# Shaping a nanobody against a glutaredoxin domain

The target was a eukaryotic glutaredoxin domain-containing protein.

Target sequence: MASGSQGINISEMIDNLINNNKVMVFSKSYCPYCLNAKDLLDELNIPFRTIELDQDPLGYLIQDTLSKMTGQWTVPNIFINGRSIGGCDDLNILHTKGQLEEILAE

Starting nanobody, numbered sequentially along its chain: QVQLQESGGGLEQPGGSLRLSCATSGVIDSNYAMGWYRQAPGKQRELVATFITRRRIKYADFVEGRFTISRDNAKNTVYLQMNGLRPEDTAVYYCHAFVGDPSGRKQEDYWGQGTQVTVSS

Co-folded model of the target and the binder:
Amino acid sequence: MASGSQGINISEMIDNLINNNKVMVFSKSYCPYCLNAKDLLDELNIPFRTIELDQDPLGYLIQDTLSKMTGQWTVPNIFINGRSIGGCDDLNILHTKGQLEEILAE
Amino acid sequence: QVQLQESGGGLEQPGGSLRLSCATSGVIDSNYAMGWYRQAPGKQRELVATFITRRRIKYADFVEGRFTISRDNAKNTVYLQMNGLRPEDTAVYYCHAFVGDPSGRKQEDYWGQGTQVTVSS
């Protein structure tokens, strides 16, 4: 299908980001939940890639597409090993249950 | 709904000072960010300074210690003290509030109408 014949294929861009980065965080620079999620990853020495949607020219389109892909409008929108983890609360739950390292090792 | 009203913009000389104020109504407690963005003609809106939490502040690198954000929690008012003004600081300055719940299921951005800051060259 020539999905990109009329413009940029945002879905393909997102797929490349989530598949090429073990941890991918779609973020807004002013969001306290985004900062909390990134702080947790940093404290655990887990590398991650981030895009700040409020600072990216395509940010709105990316956020809209993520909402259609995942059902989640909000940030942070987090992927680990290509798997949708959800947001800040979801990441914290995985950490407190000791499951985060297992997901990362997959 | 949150309503934001900026004041304090104006014309200044290089090296001068301005103090911006943003008063809010209907602000939801504790789980919001509040601060300042700016937009010069033909440029993208960019962060200047914001409270992300009650004690956590983020400043843009270009601020270089010249601006200080502060707040009066009793009045839900945020201030931006701008010292050492440069012509490059010329822009419309917008107050911004980000309100959401901890579950991440509902998030809202609120913007003021903006106040013009002009620094002569």
């Amino acid at each position: 299908m020539a999905s990109g014949s009329q413009g940029i294929n945002i879905s393909e861009m997102i797929d490349n980001l989530i598949n090429n980065n073990k941890v991918m965080v779609f973020s807004k620079s002013y969001c306290p939940y985004c900062l909390n999620a990134k702080d947790l990853l940093d404290e655990l020495n887990i590398p991650f890639r981030t895009i700040e949607l409020d600072q990216d020219p395509l940010g709105y389109l990316i956020q809209d597409t993520l909402s259609k892909m995942t059902g989640q409008w909000t940030v942070p929108n987090i992927f680990i090993n290509g798997r949708s983890i959800g947001g800040c609360d979801d990441l914290n739950i995985l950490h407190t249950k000791g499951q985060l390292e297992e997901i990362l090792a997959e | 709904q949150v309503q934001l009203q900026e004041s304090g913009g104006g014309l200044e000389q290089p090296g001068g000072s301005l103090r911006l104020s943003c008063a809010t109504s209907g602000v939801i407690d504790s789980n919001y960010a509040m601060g300042w963005y700016r937009q010069a003609p033909g440029k993208q809106r960019e962060l200047v300074a914001t409270f992300i939490t009650r004690r956590r502040i983020k400043y843009a690198d270009f601020v270089e210690g010249r601006f200080t954000i502060s707040r009066d929690n009793a009045k839900n008012t945020v201030y931006l003290q701008m010292n050492g003004l440069r012509p490059e600081d010329t822009a419309v300055y917008y107050c911004h509030a980000f309100v959401g719940d901890p579950s991440g299921r509902k998030q809202e951005d609120y913007w003021g109408q903006g106040t013009q800051v002009t620094v002569s060259s």

Every structure and outcome here came from a model's predictions, and none from an experiment.

## 1. A33Y/G100L

We begin with mutations in two binder loops: Ala33 in CDR1 became tyrosine, and Gly100 in CDR3 became leucine. The starting design had no reliable pose, so we could not say what either had touched.

With A33Y/G100L, engagement with the target was predicted to be impaired. The variant found no convincing pose either, leaving no contacts to explain the result. The starting design remained the parent, the best design so far and the basis for the next step.

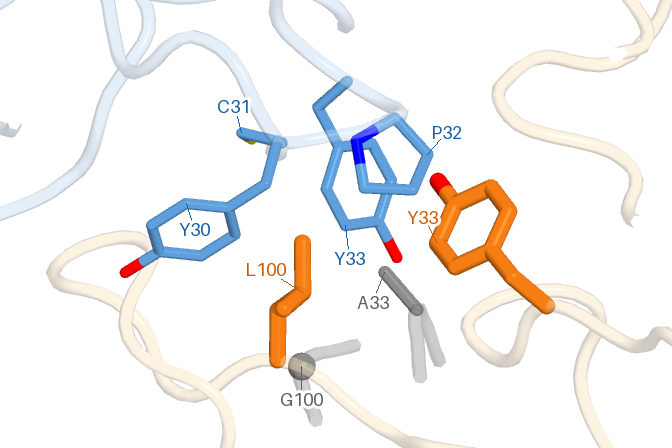
A33Y/G100L near target Tyr30, Cys31, Pro32 and Tyr33, with old side chains in gray, new ones in orange and target residues in blue. The close-ups each come from a single predicted structure, whose polar contacts are dashed; the text goes by what most predictions agree on, which may be fewer bonds.

## 2. D29G/P102V

This step replaced the binder's Asp29 in CDR1 with glycine and Pro102 in CDR3 with valine. Again, the old residues had no dependable contacts to go on.

Relative to the parent, D29G/P102V made the predicted interaction stronger, and both mutations were carried forward. A credible pose emerged, although Gly29 made no lasting contact and Val102 only grazed target Tyr33. The benefit may have been indirect, since losing a proline or gaining a glycine frees a loop's backbone. We could not tell which mutation mattered.

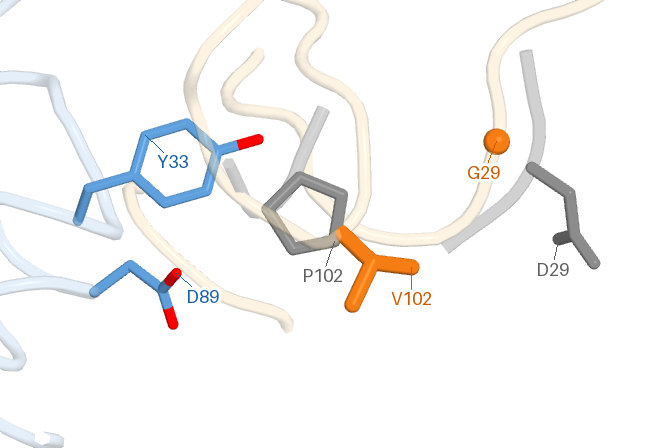
D29G/P102V, shown with target Tyr33 and Asp89.

## 3. G100K

The binder's Gly100, whose backbone hydrogen-bonded to target Tyr33, became lysine.

The model classed G100K as affinity-preserving, and the parent stayed. Lys100 lay against target Tyr33, and the pose shifted. Binder Tyr37 traded its hydrogen bond with target Asp54 for one with the backbone of target Tyr30. Binder Leu47 picked up target Leu35 as binder Arg56 let go of it. Gains and losses apparently balanced.

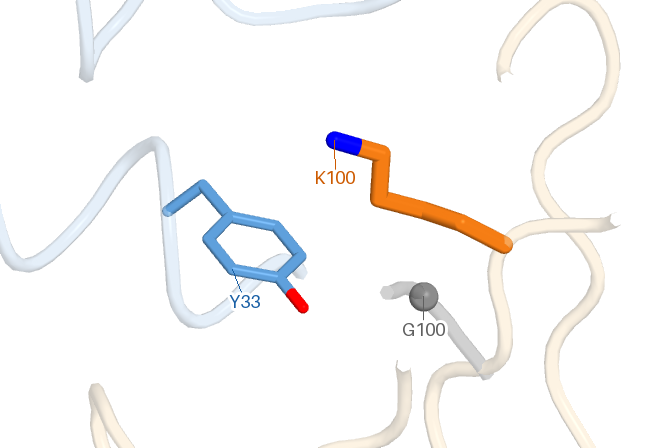
G100K beside target Tyr33.

## 4. F98Y

Phe98, in the binder's CDR3, rested against the target's Tyr30, Cys31, Pro32 and Tyr33. Here it became tyrosine.

In the modelled complex, F98Y bound less favorably than the parent and was dropped. No reliable pose remained. Notice that the only addition was a hydroxyl. A snug, largely nonpolar surface may have offered that group too little room or no hydrogen-bonding partner.

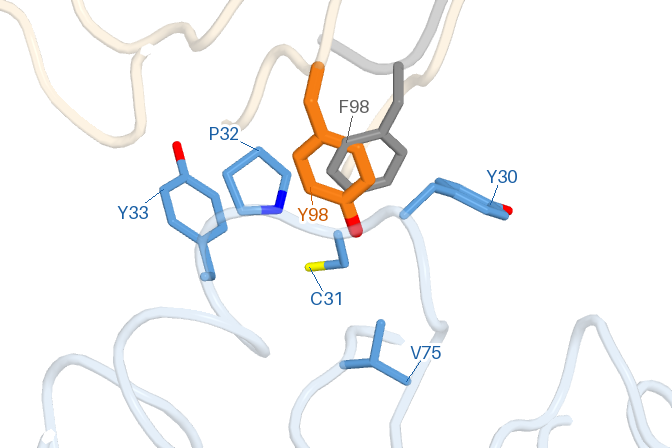
F98Y with target Tyr30, Cys31, Pro32, Tyr33 and Val75.

## 5. D109Q

Further along CDR3, the binder's Asp109 hydrogen-bonded to target Tyr30. It was changed to glutamine.

With D109Q, the binder was expected to hold the target less avidly, so aspartate stayed. This variant also lacked a trustworthy pose. A carboxylate is a good acceptor for a tyrosine hydroxyl, and the longer, neutral glutamine probably could not reproduce that bond.

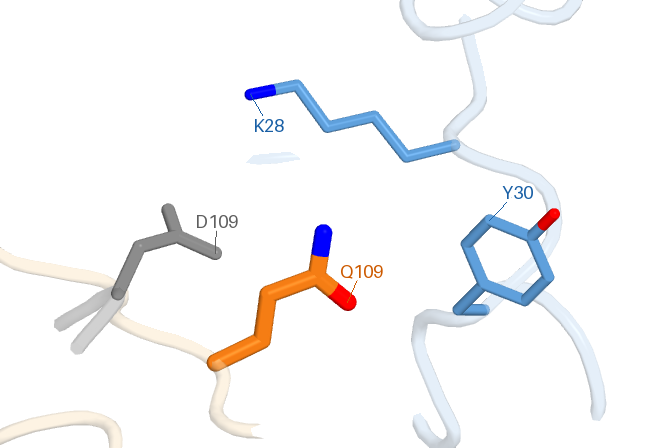
D109Q near target Lys28 and Tyr30.

## 6. A33S

Back in CDR1, the binder's Ala33, which lay against target Tyr30, became serine.

A33S came out ahead of the parent in the predictions and was carried forward. Ser33 formed a hydrogen bond to the backbone of target Tyr30. Serine is scarcely bigger than alanine, so it plausibly added a polar anchor without crowding the site.

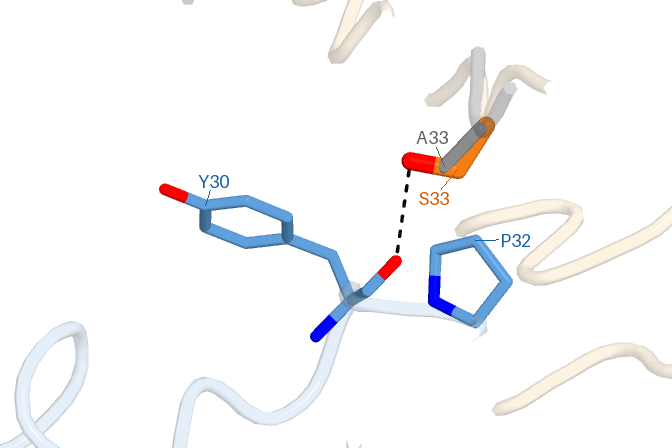
A33S with target Tyr30 and Pro32.

## 7. S103G/K106R

In the binder's CDR3, Ser103 became glycine and Lys106 became arginine. Ser103 had brushed target Tyr33 and Asp89, while Lys106 had no persistent partner.

Taking on S103G/K106R impaired the binder's predicted engagement, and the parent was kept. Gly103 lost touch with the target, and Arg106 only skimmed target Trp73. The binder slid toward target Asn36, giving up the hold that its Ser33 and Thr50 had on target Tyr30, along with its Tyr37 bond to target Asp54. Those losses probably outweighed the new contacts, though neither mutation could be singled out.

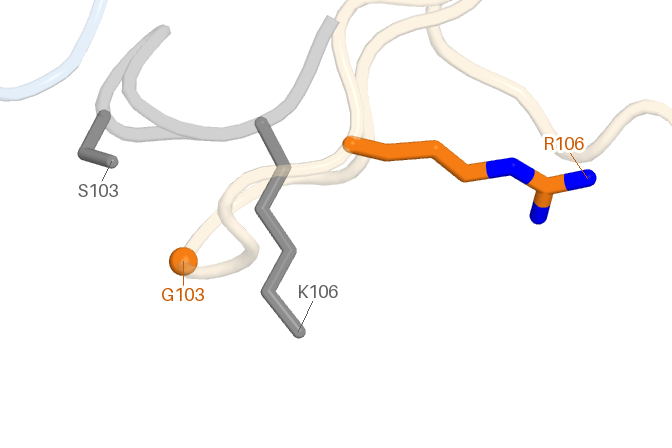
S103G/K106R, with the old binder laid onto the new pose and no target residue close enough to draw.

## 8. S33D/F98Y

The binder's Ser33, bonded to the backbone of target Tyr30, became aspartate. Its Phe98, lying across target Tyr30 through Tyr33, became tyrosine.

S33D/F98Y made the computed interaction weaker than the parent's and was set aside. Asp33 rested on target Pro32 without the backbone bond. In the shifted pose, Tyr98 kept target Cys31, Pro32 and Tyr33 but lost Tyr30, as did binder Thr50 and Ile52. F98Y had already fared worse alone, so the aspartate's share was uncertain.

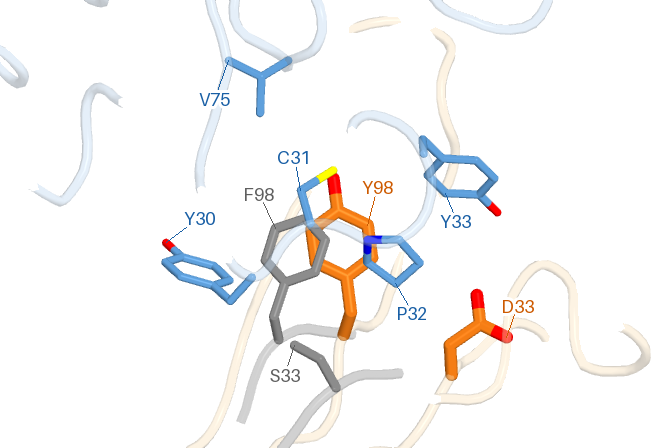
S33D/F98Y with target Tyr30, Cys31, Pro32, Tyr33 and Val75.

## 9. N31D/S103Y

The binder's Asn31 in CDR1 became aspartate, and its Ser103 became tyrosine. Both had lightly touched target Tyr33, and Ser103 had also grazed target Asp89.

The model marked N31D/S103Y as strongly affinity-lowering, and the parent stood. Neither new residue held a contact, and the pose slipped much as in step 7. Extra negative charge facing an acidic target could have hurt, as could a bulky ring in the loop, but this pair did not separate the two.

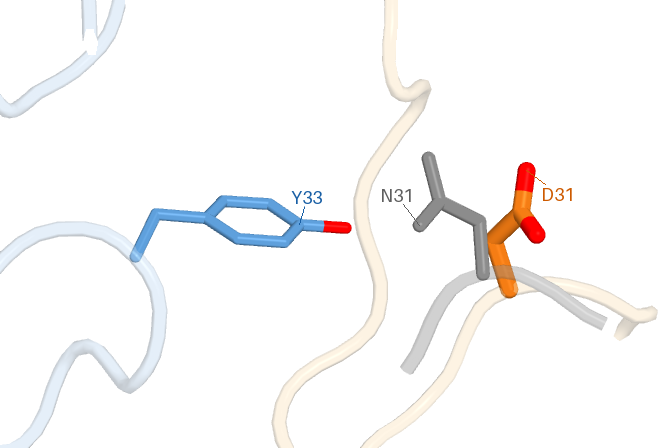
N31D near target Tyr33, with the old binder laid onto the new pose.

## 10. D101L/K106L

Leucine replaced both Asp101 and Lys106 in the binder's CDR3. The backbone of Asp101 had hydrogen-bonded to target Tyr33, whereas Lys106 had made no regular contact.

In the modelled complex, D101L/K106L bound far less favorably than the parent and was discarded. Neither leucine found a partner. The pose moved, and binder Lys58 gained a salt bridge with target Asp39, but binder Ser33 and Thr50 lost their hold on target Tyr30. Since Asp101 had bonded through its backbone, a change in loop shape was one plausible cause.

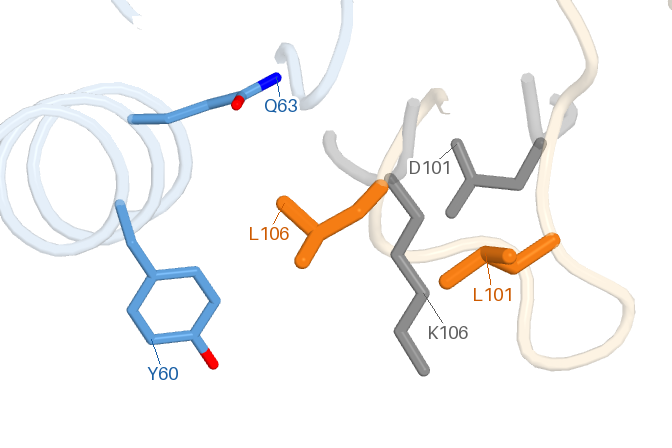
D101L/K106L with target Tyr60 and Gln63, the old binder laid onto the new pose.

## 11. T53N

Turning to CDR2, the binder's Thr53, in glancing contact with target Pro32 and Leu35, became asparagine.

With T53N, the binder was expected to bind about as before, so threonine stayed. Asn53 settled against target Pro32, and binder Ser33 added packing on target Tyr30. This position seemed to sit at the rim, where one small polar residue served about as well as another.

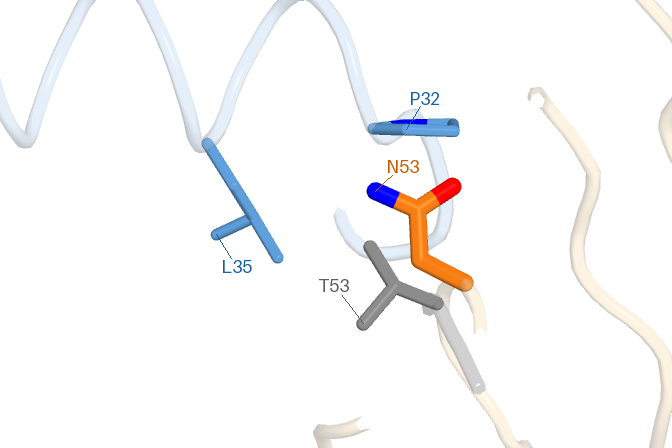
T53N beside target Pro32 and Leu35.

## 12. S103I

The binder's Ser103, just within reach of target Tyr33 and Asp89, was changed to isoleucine.

S103I finished behind the parent in the predictions and was not kept. Ile103 made no lasting contact. A branched hydrocarbon has little to offer a nearby carboxylate, and it may also have constrained the loop.

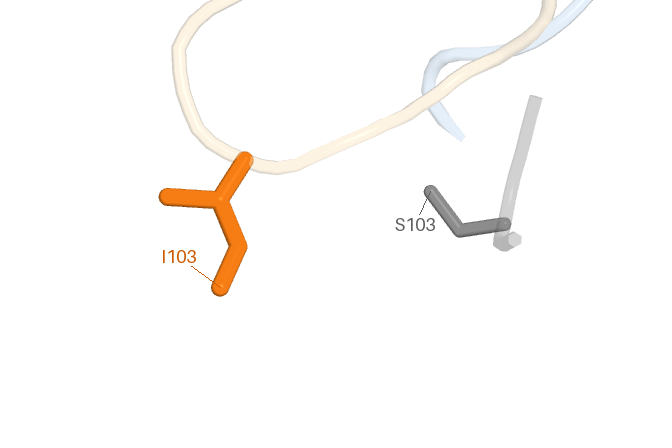
S103I, with the old binder laid onto the new pose and no target residue near enough to show.

## 13. D101S/D109S

Two binder aspartates became serines: Asp101, whose backbone bonded to target Tyr33, and Asp109, which bonded to target Tyr30.

Once the binder took on D101S/D109S, its predicted engagement was impaired, and the parent remained. Ser101 lost contact, while Ser109 still lay against target Tyr30 but made no hydrogen bond. The pose shifted too. The result fitted the idea from step 5 that position 109 needed its carboxylate, although the mutation at 101 may have contributed.

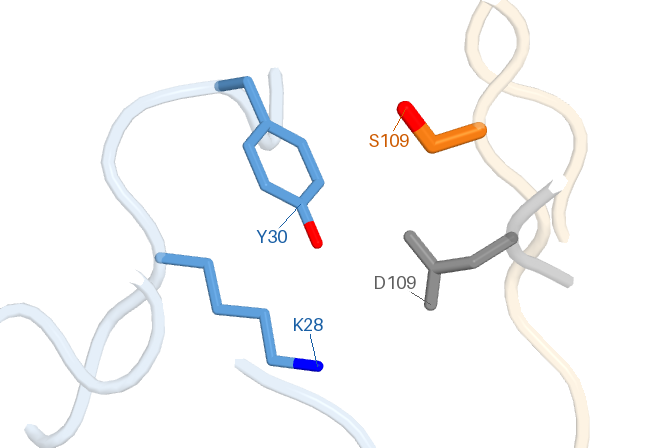
D109S near target Lys28 and Tyr30.

## 14. I28T/S103K

The binder's Ile28 in CDR1, which had no stable contact, became threonine. Its Ser103, at the fringe of target Tyr33 and Asp89, became lysine.

Relative to the parent, I28T/S103K strengthened the predicted interaction, and both mutations were carried forward. Thr28 stayed clear of the target, while Lys103 packed against target Asp89. No salt bridge appeared, but a long, positive side chain would suit that acidic spot in a way glycine, tyrosine and isoleucine would not. Lysine was the likelier contributor, though the pair alone could not establish that.

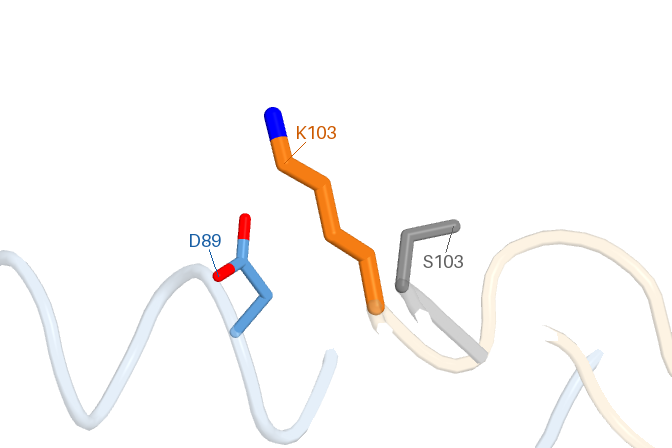
S103K beside target Asp89.

## 15. R55G/R105K

Arg55 in the binder's CDR2 became glycine, and Arg105 in CDR3 became lysine. Arg55 had no consistent partner, whereas Arg105 formed salt bridges with target Asp89 and Asp90.

The model rated R55G/R105K as sharply affinity-lowering, and the parent was retained. The binder adopted a different pose, with Gly55 out of contact and Lys105 lying against target Trp73, bonded to it through the lysine's backbone. Losing the salt bridges was the obvious suspect, but two mutations were in play.

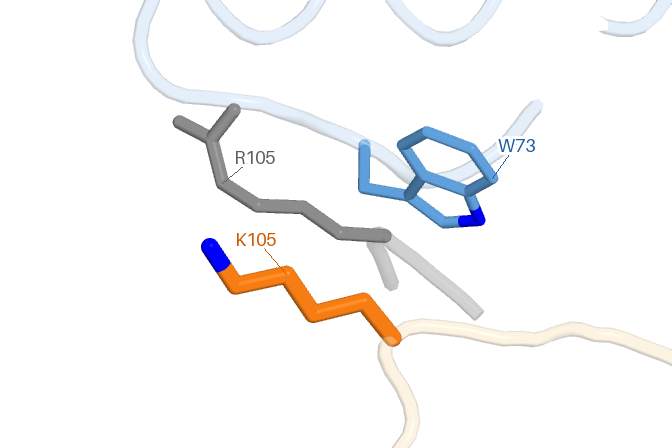
R105K with target Trp73, the old binder laid onto the new pose.

## 16. R105K

Here the binder's Arg105, the partner of target Asp89 and Asp90, became lysine with no accompanying mutation.

In the modelled complex, R105K bound far less favorably than the parent, so arginine stayed. The backbone of Lys105 again bonded to target Trp73, and binder Lys103 also came away from target Asp89. This mutation was therefore enough by itself, even though it conserved the charge. Arginine's broad, flat guanidinium group can probably span neighboring carboxylates in a way lysine's amine cannot.

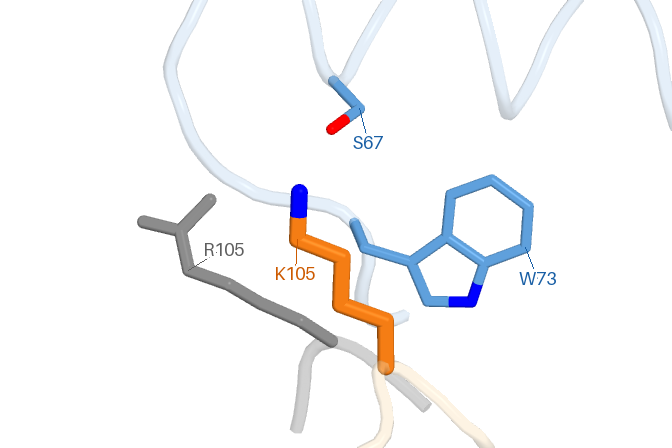
R105K with target Ser67 and Trp73, the old binder laid onto the new pose.

## 17. K103I

The binder's Lys103, resting on target Asp89, became isoleucine.

With K103I, the binder was expected to grip the target much less avidly, and lysine was kept. Ile103 had no steady partner. The binder again slid toward target Asn36, losing its Ser33 and Thr50 contacts with target Tyr30 and its Tyr37 bond to target Asp54. Because binder Thr28 was still present, this supported a real role for Lys103, perhaps in steadying the whole pose.

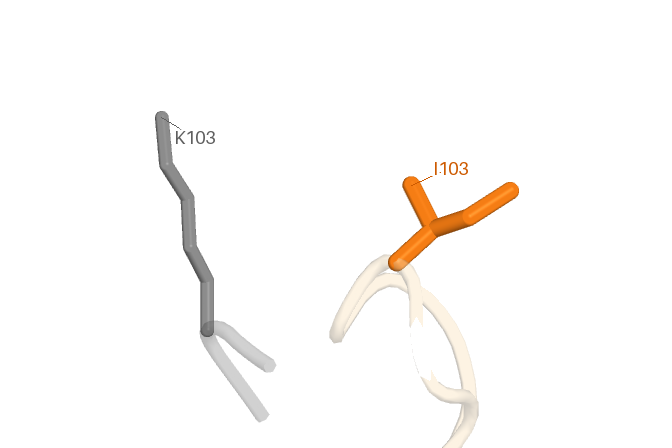
K103I, with the old binder laid onto the new pose and no target residue within drawing distance.

## 18. G104N

The binder's Gly104, between Lys103 and Arg105, had only fleeting contact with target Tyr33 and Thr74. It became asparagine.

G104N came out far behind the parent in the predictions and was rejected. Asn104 touched nothing consistently, and the effects spread along the loop. Binder Val102 gained packing on target Tyr33, but binder Asp101 and Gln107 lost that residue, and binder Lys103 left target Asp89. Glycine probably allowed a tight turn or close approach that positioned its neighbors.

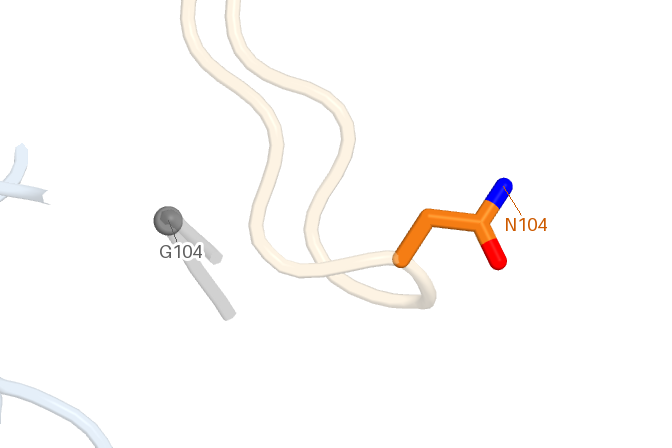
G104N, with the old binder laid onto the new pose and no target residue close enough to appear.

## What this target wanted from a binder

The best design came from step 14 and carried I28T/D29G/A33S/P102V/S103K. It was predicted to be far better than the start, although its modelled interface was only moderately certain.

Final sequence: QVQLQESGGGLEQPGGSLRLSCATSGVTGSNYSMGWYRQAPGKQRELVATFITRRRIKYADFVEGRFTISRDNAKNTVYLQMNGLRPEDTAVYYCHAFVGDVKGRKQEDYWGQGTQVTVSS

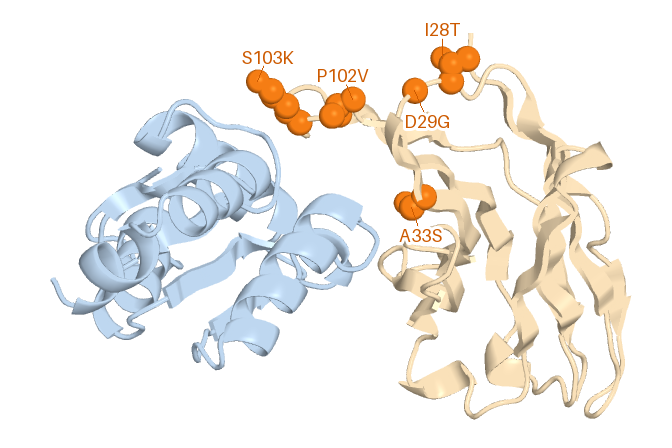
The whole final complex, with the target in pale blue, the binder in pale orange and side chains that differ from the start as orange spheres.

The predictions favored a close fit around the target's Tyr30, Cys31, Pro32 and Tyr33. On the binder, that meant phenylalanine at 98 across the whole stretch, serine at 33 bonding to the backbone of target Tyr30, and aspartate at 109 bonding to the same tyrosine. Binder Tyr37, Thr50, Ile52 and His96 also packed around it, while the backbones of binder Gly100 and Asp101 held target Tyr33.

They also favored positive side chains facing the target's Asp89 and Asp90: specifically arginine at binder position 105 and lysine at 103, with glycine between them. Binder Arg56 paired with target Asp39, and binder Gln107 reached target Tyr33, Thr74 and Val75, but neither was varied. Binder positions 53 and 100 tolerated asparagine and lysine, respectively, without predicted gain.

The predictions argued against a hydroxyl on binder Phe98, isoleucine at 103, asparagine at 104, lysine at 105 and loss of the carboxylate at 109. Replacing binder Asp101 or putting a larger residue at 33 also fared worse, though these were tried only alongside other mutations. Above all, the predictions favored keeping the grip on target Tyr30 and the acidic pair together, since contacts picked up elsewhere never produced a better design once either had slipped.